Varying an antibody against a STAS/SEC14 domain protein

The target was a STAS/SEC14 domain-containing protein from Cytophagales, possibly one domain of a longer chain. Its site centered on a helix bearing both hydrophobic and polar side chains, bordered by loops and a strand.

Target sequence: MTLISTVTTFRRPDGHVFLTAERNRTEGWIHARWSGVQTLDTVRQGGLAYVQMLREEPCSKLLNDHSELVGRFTDANDWIAQVWTPQILQAGLRYFAQVLSPGIFGQMSIQDLHQRIEGVFELKMFSDVEEAKAWLRSVD

Starting antibody Fv: VH: QVQLQESGAGLVKPSETLSLTCGVAGGSISRGAWSWIRQPPGKGLEWIGEIYYFGVANYNPSLKSRVTISVDTSKSQFSLKLSSVTAADTAVYYCARLANDLDDGGAIDYWGQGTLVTVSS VL: DIQMTQSPSILSASVGDRVTITCRASQSIDTILAWYQQKPGKAPTLVIYDASKLYSGVPSRFSGTESGTEFTLTISSLQPDDFATYYCQQLIRKPLTFGQGTKLEIK

In silico complex, binder last:
Amino acid sequence: MTLISTVTTFRRPDGHVFLTAERNRTEGWIHARWSGVQTLDTVRQGGLAYVQMLREEPCSKLLNDHSELVGRFTDANDWIAQVWTPQILQAGLRYFAQVLSPGIFGQMSIQDLHQRIEGVFELKMFSDVEEAKAWLRSVD
Amino acid sequence: QVQLQESGAGLVKPSETLSLTCGVAGGSISRGAWSWIRQPPGKGLEWIGEIYYFGVANYNPSLKSRVTISVDTSKSQFSLKLSSVTAADTAVYYCARLANDLDDGGAIDYWGQGTLVTVSS
Amino acid sequence: DIQMTQSPSILSASVGDRVTITCRASQSIDTILAWYQQKPGKAPTLVIYDASKLYSGVPSRFSGTESGTEFTLTISSLQPDDFATYYCQQLIRKPLTFGQGTKLEIK
């Protein structure tokens, strides 16, 4: 049986990519790579699409990658904590690897979010994507 | 009010490791990024790096091969180690907090008093 | 790395003067810039954040403005307490670099 990874690309109205979501069936995770500036609208669009991906085909591991993210997204954190987090828990997410943005405001946004959702699932922060992958391989 | 206090040896021999600890009082170590900044005598400020309470650090690339910043949340402390020091590492070392609660902006809002570390035989 | 260049390096002025200190970023930093004041033998203290926002407890004679990659700290009527060294810092991208400083001296 051939394992096929699938990639979905999300674009702003101006055509720029703000998210790619790759279902990596070999590794057993979804790799969500966020790029550029995010808004409440882009976070909601990408977040709901991820929930739908889990409902169609469960995946217990998320590699959430902010290495190319620019700016802050703190305005979205209430929605992430109150609306999105319960939905991904119900859909079966167990292990959440967060790769931090190199920028101050992306890291500040994640610090704010972490305090809101700490203890909800297995959440671990990384500055390097390969360390995040190693952790995800080590669980379950 | 957050209070920061540097401690450690003020004299370090060349090629050895500079080691400092910063105690954090009057606030939660989970709020903000915890920074080390140095200032050679009579010169300007240099950002060394920072650490978040969950253990992720960021370093100035000019120092990255020699620097380690660590955090101990149970003691409300964070630390700096700088290996293979030379006379060029003689400076006042400040610990500091990068605020995460200023509207639309980041800034270092609390500074320790600073401690002079001299690298000399 | 984003370089921050301050001018002038030394500024001589009298009490009551309006003084201006400039900081230029080597690339766009939006408004993500802070100004610090440092008196001899003391740690720096925050004056302005986000290019133009006055930190709590800082006198209103201090102000900050920006145009493109050029940032300006202004003291509208210099007081004796204002003689110090001033640093800008960009905080948009690590390493969080400082300007080289401007020493404001009594004339």

All structures and binding outcomes here came from computation, not from experiments. Residues were numbered sequentially along each chain, without an antibody numbering scheme. Each mutant was built from and compared with the best design so far, called the parent sequence.

The first mutant carried heavy-chain Tyr53→Val in CDR-H2, where the tyrosine lay against target His114 and hydrogen-bonded to it. It scored below the parent sequence and was dropped. Valine could not be placed reliably, but it probably lacked the reach to replace the ring, and it had no hydroxyl to offer.

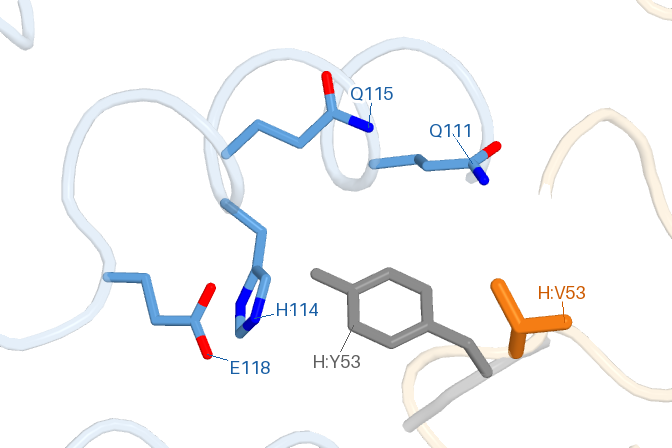
Heavy-chain Tyr53→Val, with the old side chain in gray, the new one in orange, and target Gln111, His114, Gln115 and Glu118 in blue. The close-ups each come from a single predicted structure, whose polar contacts are dashed; some don't hold up in repeat predictions, and the text doesn't count them.

In CDR-H3, heavy-chain Asn100→Asp replaced a residue that touched target Met108 and hydrogen-bonded to target Gln111. The change was predicted to stabilize the complex and was kept. Aspartate retained the Met108 contact without the hydrogen bond, while heavy-chain Phe54 and Leu98 gained contacts with target Gln111 and Met108, respectively. Closer packing along the helix may have outweighed the lost bond.

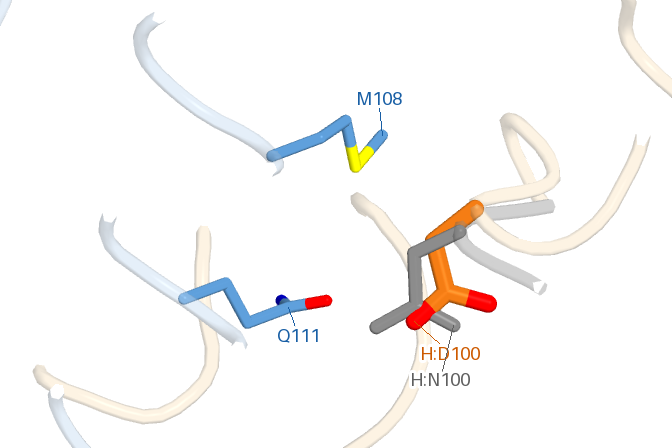
Heavy-chain Asn100→Asp beside target Met108 and Gln111.

Next door, heavy-chain Ala99→Thr enlarged a residue that only grazed target Met108. This mutant was superior by the score and became the parent sequence. Threonine made equally little contact, and heavy-chain Val56 lost touch with target Phe126, so the contacts did not explain the gain.

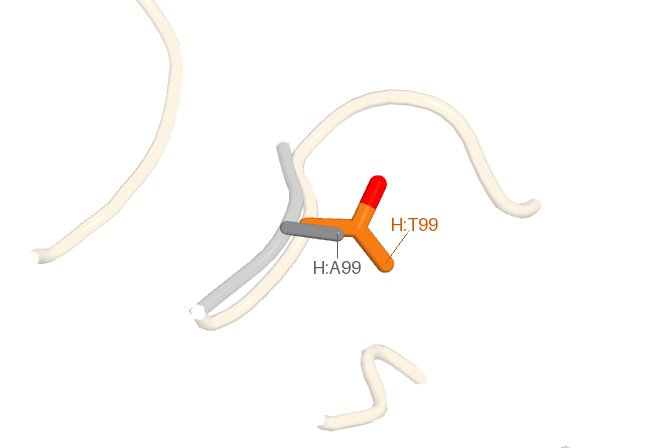
Heavy-chain Ala99→Thr, with no target residue near enough to draw.

One mutant combined heavy-chain Tyr53→Asn and Leu98→Tyr. The original tyrosine rested against target Gln111, His114 and Gln115 and hydrogen-bonded to the histidine, while the leucine covered target Ile104 and Met108. The pair scored below the parent sequence, and neither change was kept. Asn53 made only a hydrogen bond to target Gln111, and Tyr98 met only target Ile104. Light-chain Arg93 picked up target Pro102, but heavy-chain Phe54 lost target His114. Reduced packing on the helix was the likely cost, though this mutant could not separate the two changes.

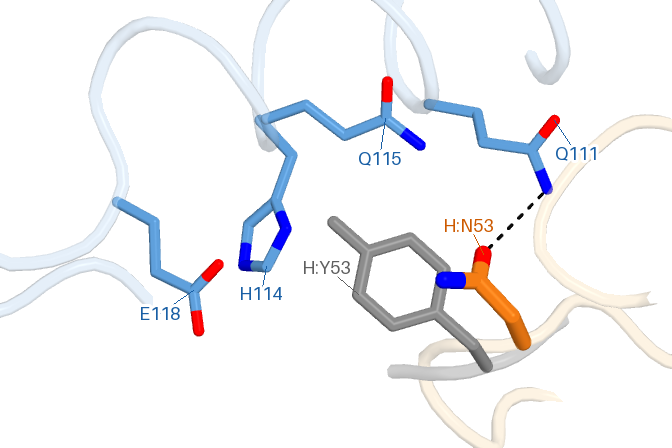
Heavy-chain Tyr53→Asn with target Gln111, His114, Gln115 and Glu118.

Heavy-chain Ser30→Arg altered a CDR-H1 residue whose backbone hydrogen-bonded to target Gln115. The mutant scored above the parent sequence and replaced it. Arginine preserved that bond and added a salt bridge to target Glu118. Its long, positive side chain apparently reached a charge that serine could not.

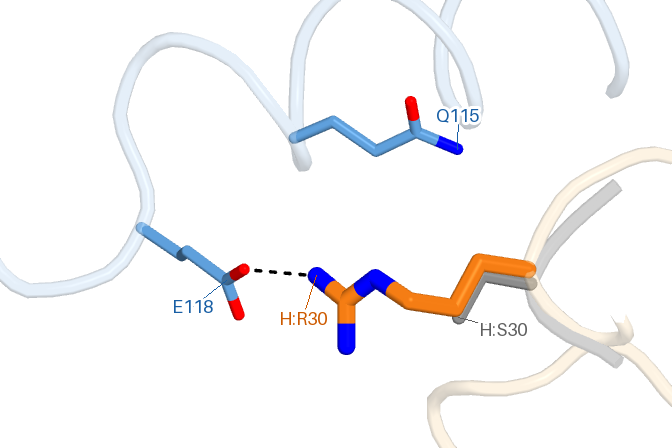
Heavy-chain Ser30→Arg near target Gln115 and Glu118.

In CDR-L3, light-chain Lys94→Gly removed a side chain that hydrogen-bonded to target Gln107. Predicted to stabilize the complex, the change was carried forward. Glycine merely brushed target Pro102, but light-chain Leu96 now settled against target Ile104. Less bulk or a more permissive backbone may have let the loop make this hydrophobic contact.

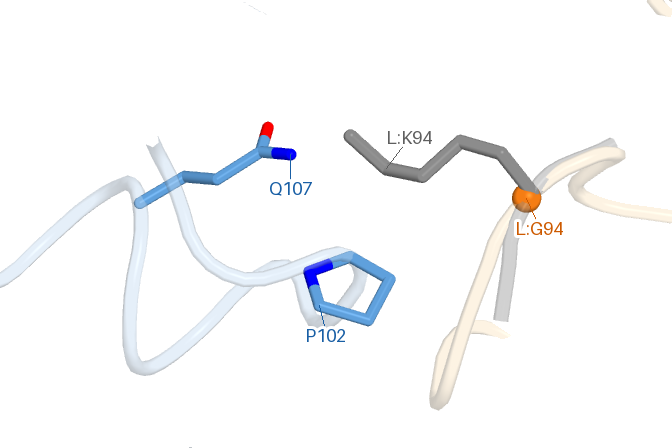
Light-chain Lys94→Gly with target Pro102 and Gln107.

Light-chain Ile92→Leu reshaped a residue in faint contact with target Gly103 and Ile104. The mutant scored about level with the parent sequence, so isoleucine stayed. Leucine skimmed the same residues and target Pro102, suggesting that side-chain branching mattered little at this edge.

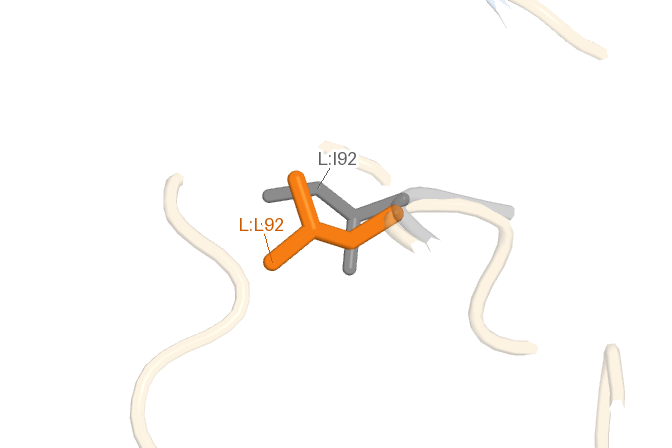
Light-chain Ile92→Leu, with no target residue close enough to show.

Heavy-chain Asn58→Arg and Asp104→Asn came together. Asn58 had hydrogen-bonded to target Gln107, and Asp104 had scarcely reached target Arg72 and Phe105. The double mutant was superior by the score, and both changes were retained. Arg58 lay along target Gln107 and hydrogen-bonded to the backbone of target Ser101, while Asn104 hydrogen-bonded to target Arg72. Either new link to the target's loops could have helped, and neither could be credited alone.

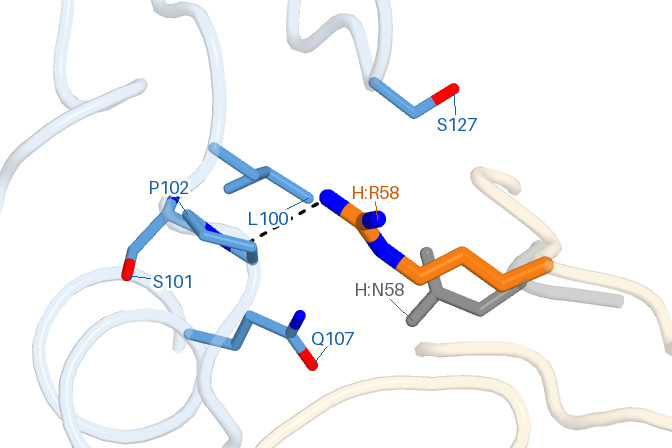
Heavy-chain Asn58→Arg among target Leu100, Ser101, Pro102, Gln107 and Ser127.

Heavy-chain Asp100→Asn restored the starting residue. By then, the aspartate sat against target Phe105 and Met108, and its backbone hydrogen-bonded to target Arg72. The reversal was predicted to destabilize the complex, so aspartate remained. Asparagine kept the packing but lost the bond, and light-chain Arg93 came away from target Pro102. Both comparisons thus favored aspartate, perhaps because its negative charge suited the neighborhood of target Arg72.

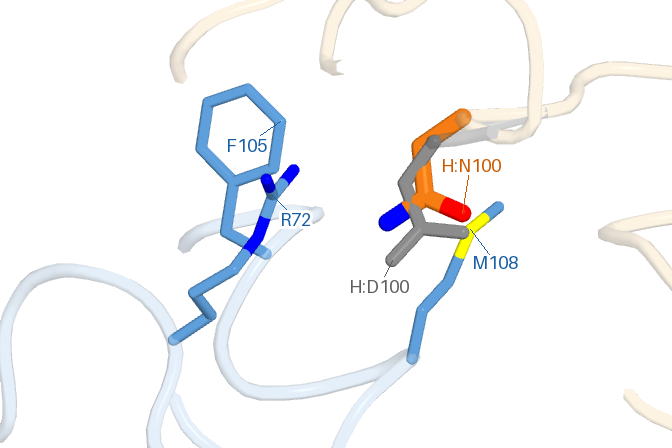
Heavy-chain Asp100→Asn with target Arg72, Phe105 and Met108.

Light-chain Ile92→Leu was tried again in the updated parent sequence, where isoleucine lightly touched target Pro102, Gly103 and Ile104. The score hardly moved, and the change was not adopted. Leucine made the same marginal contacts, as expected of a similar side chain in a loosely packed spot.

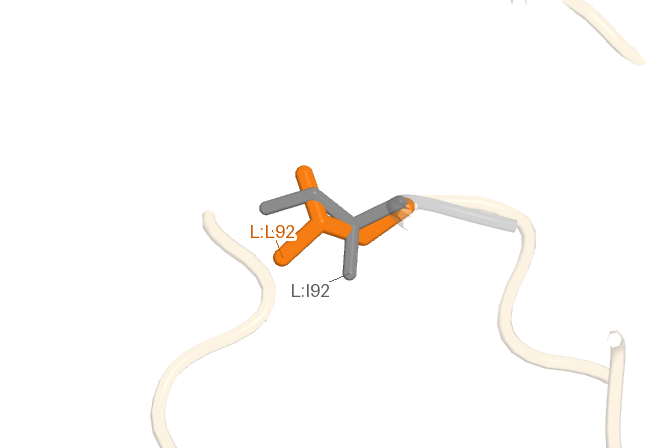
Light-chain Ile92→Leu, with the target's residues too distant to draw.

Heavy-chain Asn104→Tyr exchanged the amide that hydrogen-bonded to target Arg72 for an aromatic ring. The mutant was inferior by the score and was set aside. Tyrosine found no lasting partner on the target. Light-chain Ile92 gained a backbone-to-backbone hydrogen bond with target Ile104, but heavy-chain Asp100 lost target Phe105 and light-chain Arg93 lost target Pro102. The bulky ring may have disturbed how the neighboring residues sat.

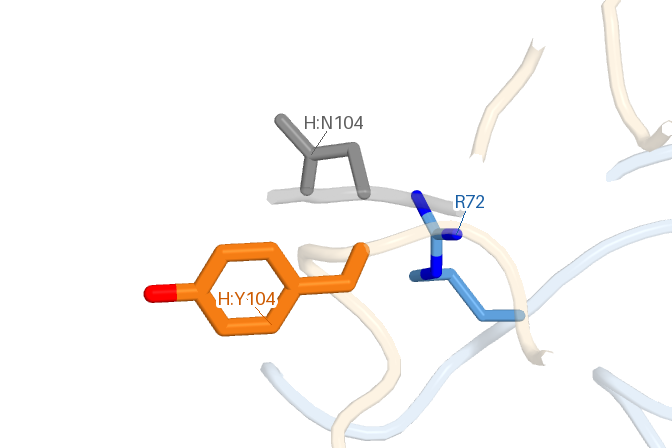
Heavy-chain Asn104→Tyr near target Arg72.

Light-chain Arg93→Val shortened a side chain that leaned on target Pro102. The result was roughly a tie, leaving the parent sequence in place. Valine also met the proline, so this contact probably needed only a nonpolar surface. Heavy-chain Asn104 lost its hydrogen bond to target Arg72, suggesting that this bond was not decisive alone.

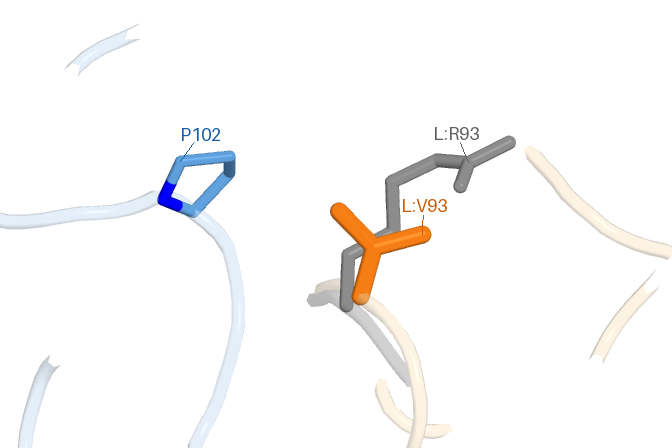
Light-chain Arg93→Val beside target Pro102.

Heavy-chain Gly105→Ala added a methyl group at the fringe of target Arg72 and Phe105. It scored on a par with the parent sequence, and glycine stayed. Alanine remained just as peripheral, which may explain the tolerance. Heavy-chain Asn104 now bonded to target Arg72 through its backbone instead, and heavy-chain Arg58 no longer rested on target Gln107.

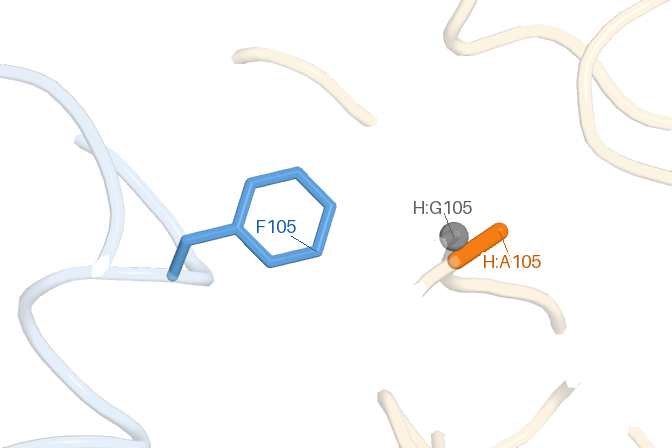
Heavy-chain Gly105→Ala near target Phe105.

Heavy-chain Leu98→Tyr was then tested alone, replacing the leucine nestled against target Ile104 and Met108. This mutant scored below the parent sequence and was discarded. Tyrosine reached both residues, but light-chain Leu96 lost target Ile104, and heavy-chain Asn104 lost its bond to target Arg72. The larger ring probably crowded this hydrophobic patch, a reading consistent with the earlier double mutant containing it.

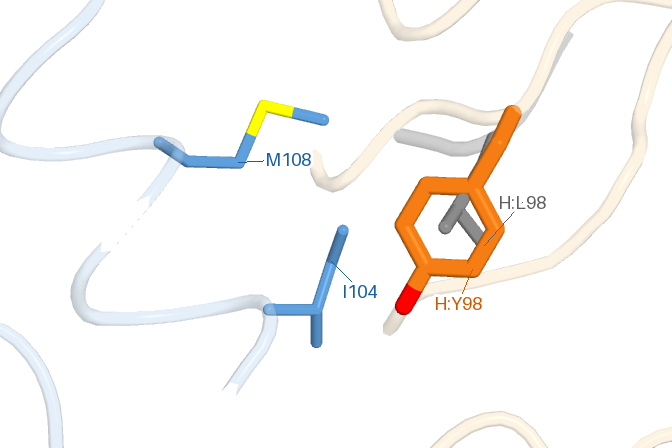
Heavy-chain Leu98→Tyr with target Ile104 and Met108.

The best design scored far above the start. It carried heavy-chain Ser30→Arg, Asn58→Arg, Ala99→Thr, Asn100→Asp and Asp104→Asn, plus light-chain Lys94→Gly.

Its sequence: VH: QVQLQESGAGLVKPSETLSLTCGVAGGSIRRGAWSWIRQPPGKGLEWIGEIYYFGVARYNPSLKSRVTISVDTSKSQFSLKLSSVTAADTAVYYCARLTDDLDNGGAIDYWGQGTLVTVSS VL: DIQMTQSPSILSASVGDRVTITCRASQSIDTILAWYQQKPGKAPTLVIYDASKLYSGVPSRFSGTESGTEFTLTISSLQPDDFATYYCQQLIRGPLTFGQGTKLEIK

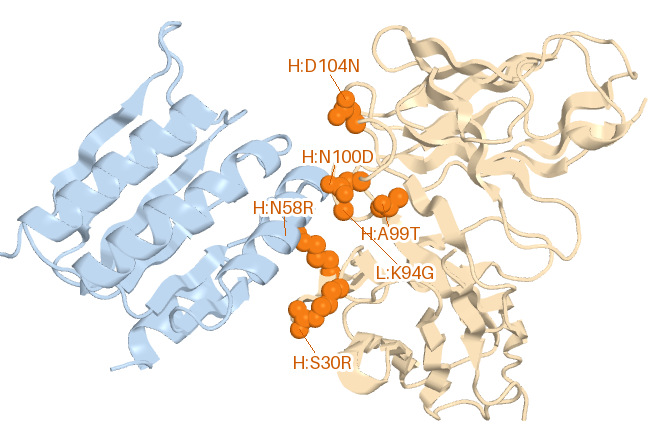
The whole final complex, with the target in pale blue, the antibody in pale orange, and side chains that differ from the start as orange spheres.

For this target, the predictions favored hydrophobic cover over target Ile104, Phe105 and Met108, supplied by heavy-chain Leu98 and light-chain Ile32 and Leu96. The helix's polar residues were met by aromatic side chains able to hydrogen-bond, heavy-chain Tyr52 and Tyr53, while heavy-chain Phe54 and Val56 covered target Leu100 and Met125. Of these antibody positions, only heavy-chain 53 and 98 were varied.

Around that core, the predictions favored a long, positive side chain at heavy-chain 30 facing target Glu118, aspartate at heavy-chain 100, threonine at heavy-chain 99, glycine at light-chain 94, and heavy-chain Arg58 and Asn104 as a pair. They were indifferent to the changes tried at light-chain 92 and 93 and heavy-chain 105. They argued against shrinking heavy-chain Tyr53 or putting a bulky tyrosine at heavy-chain 98 or 104.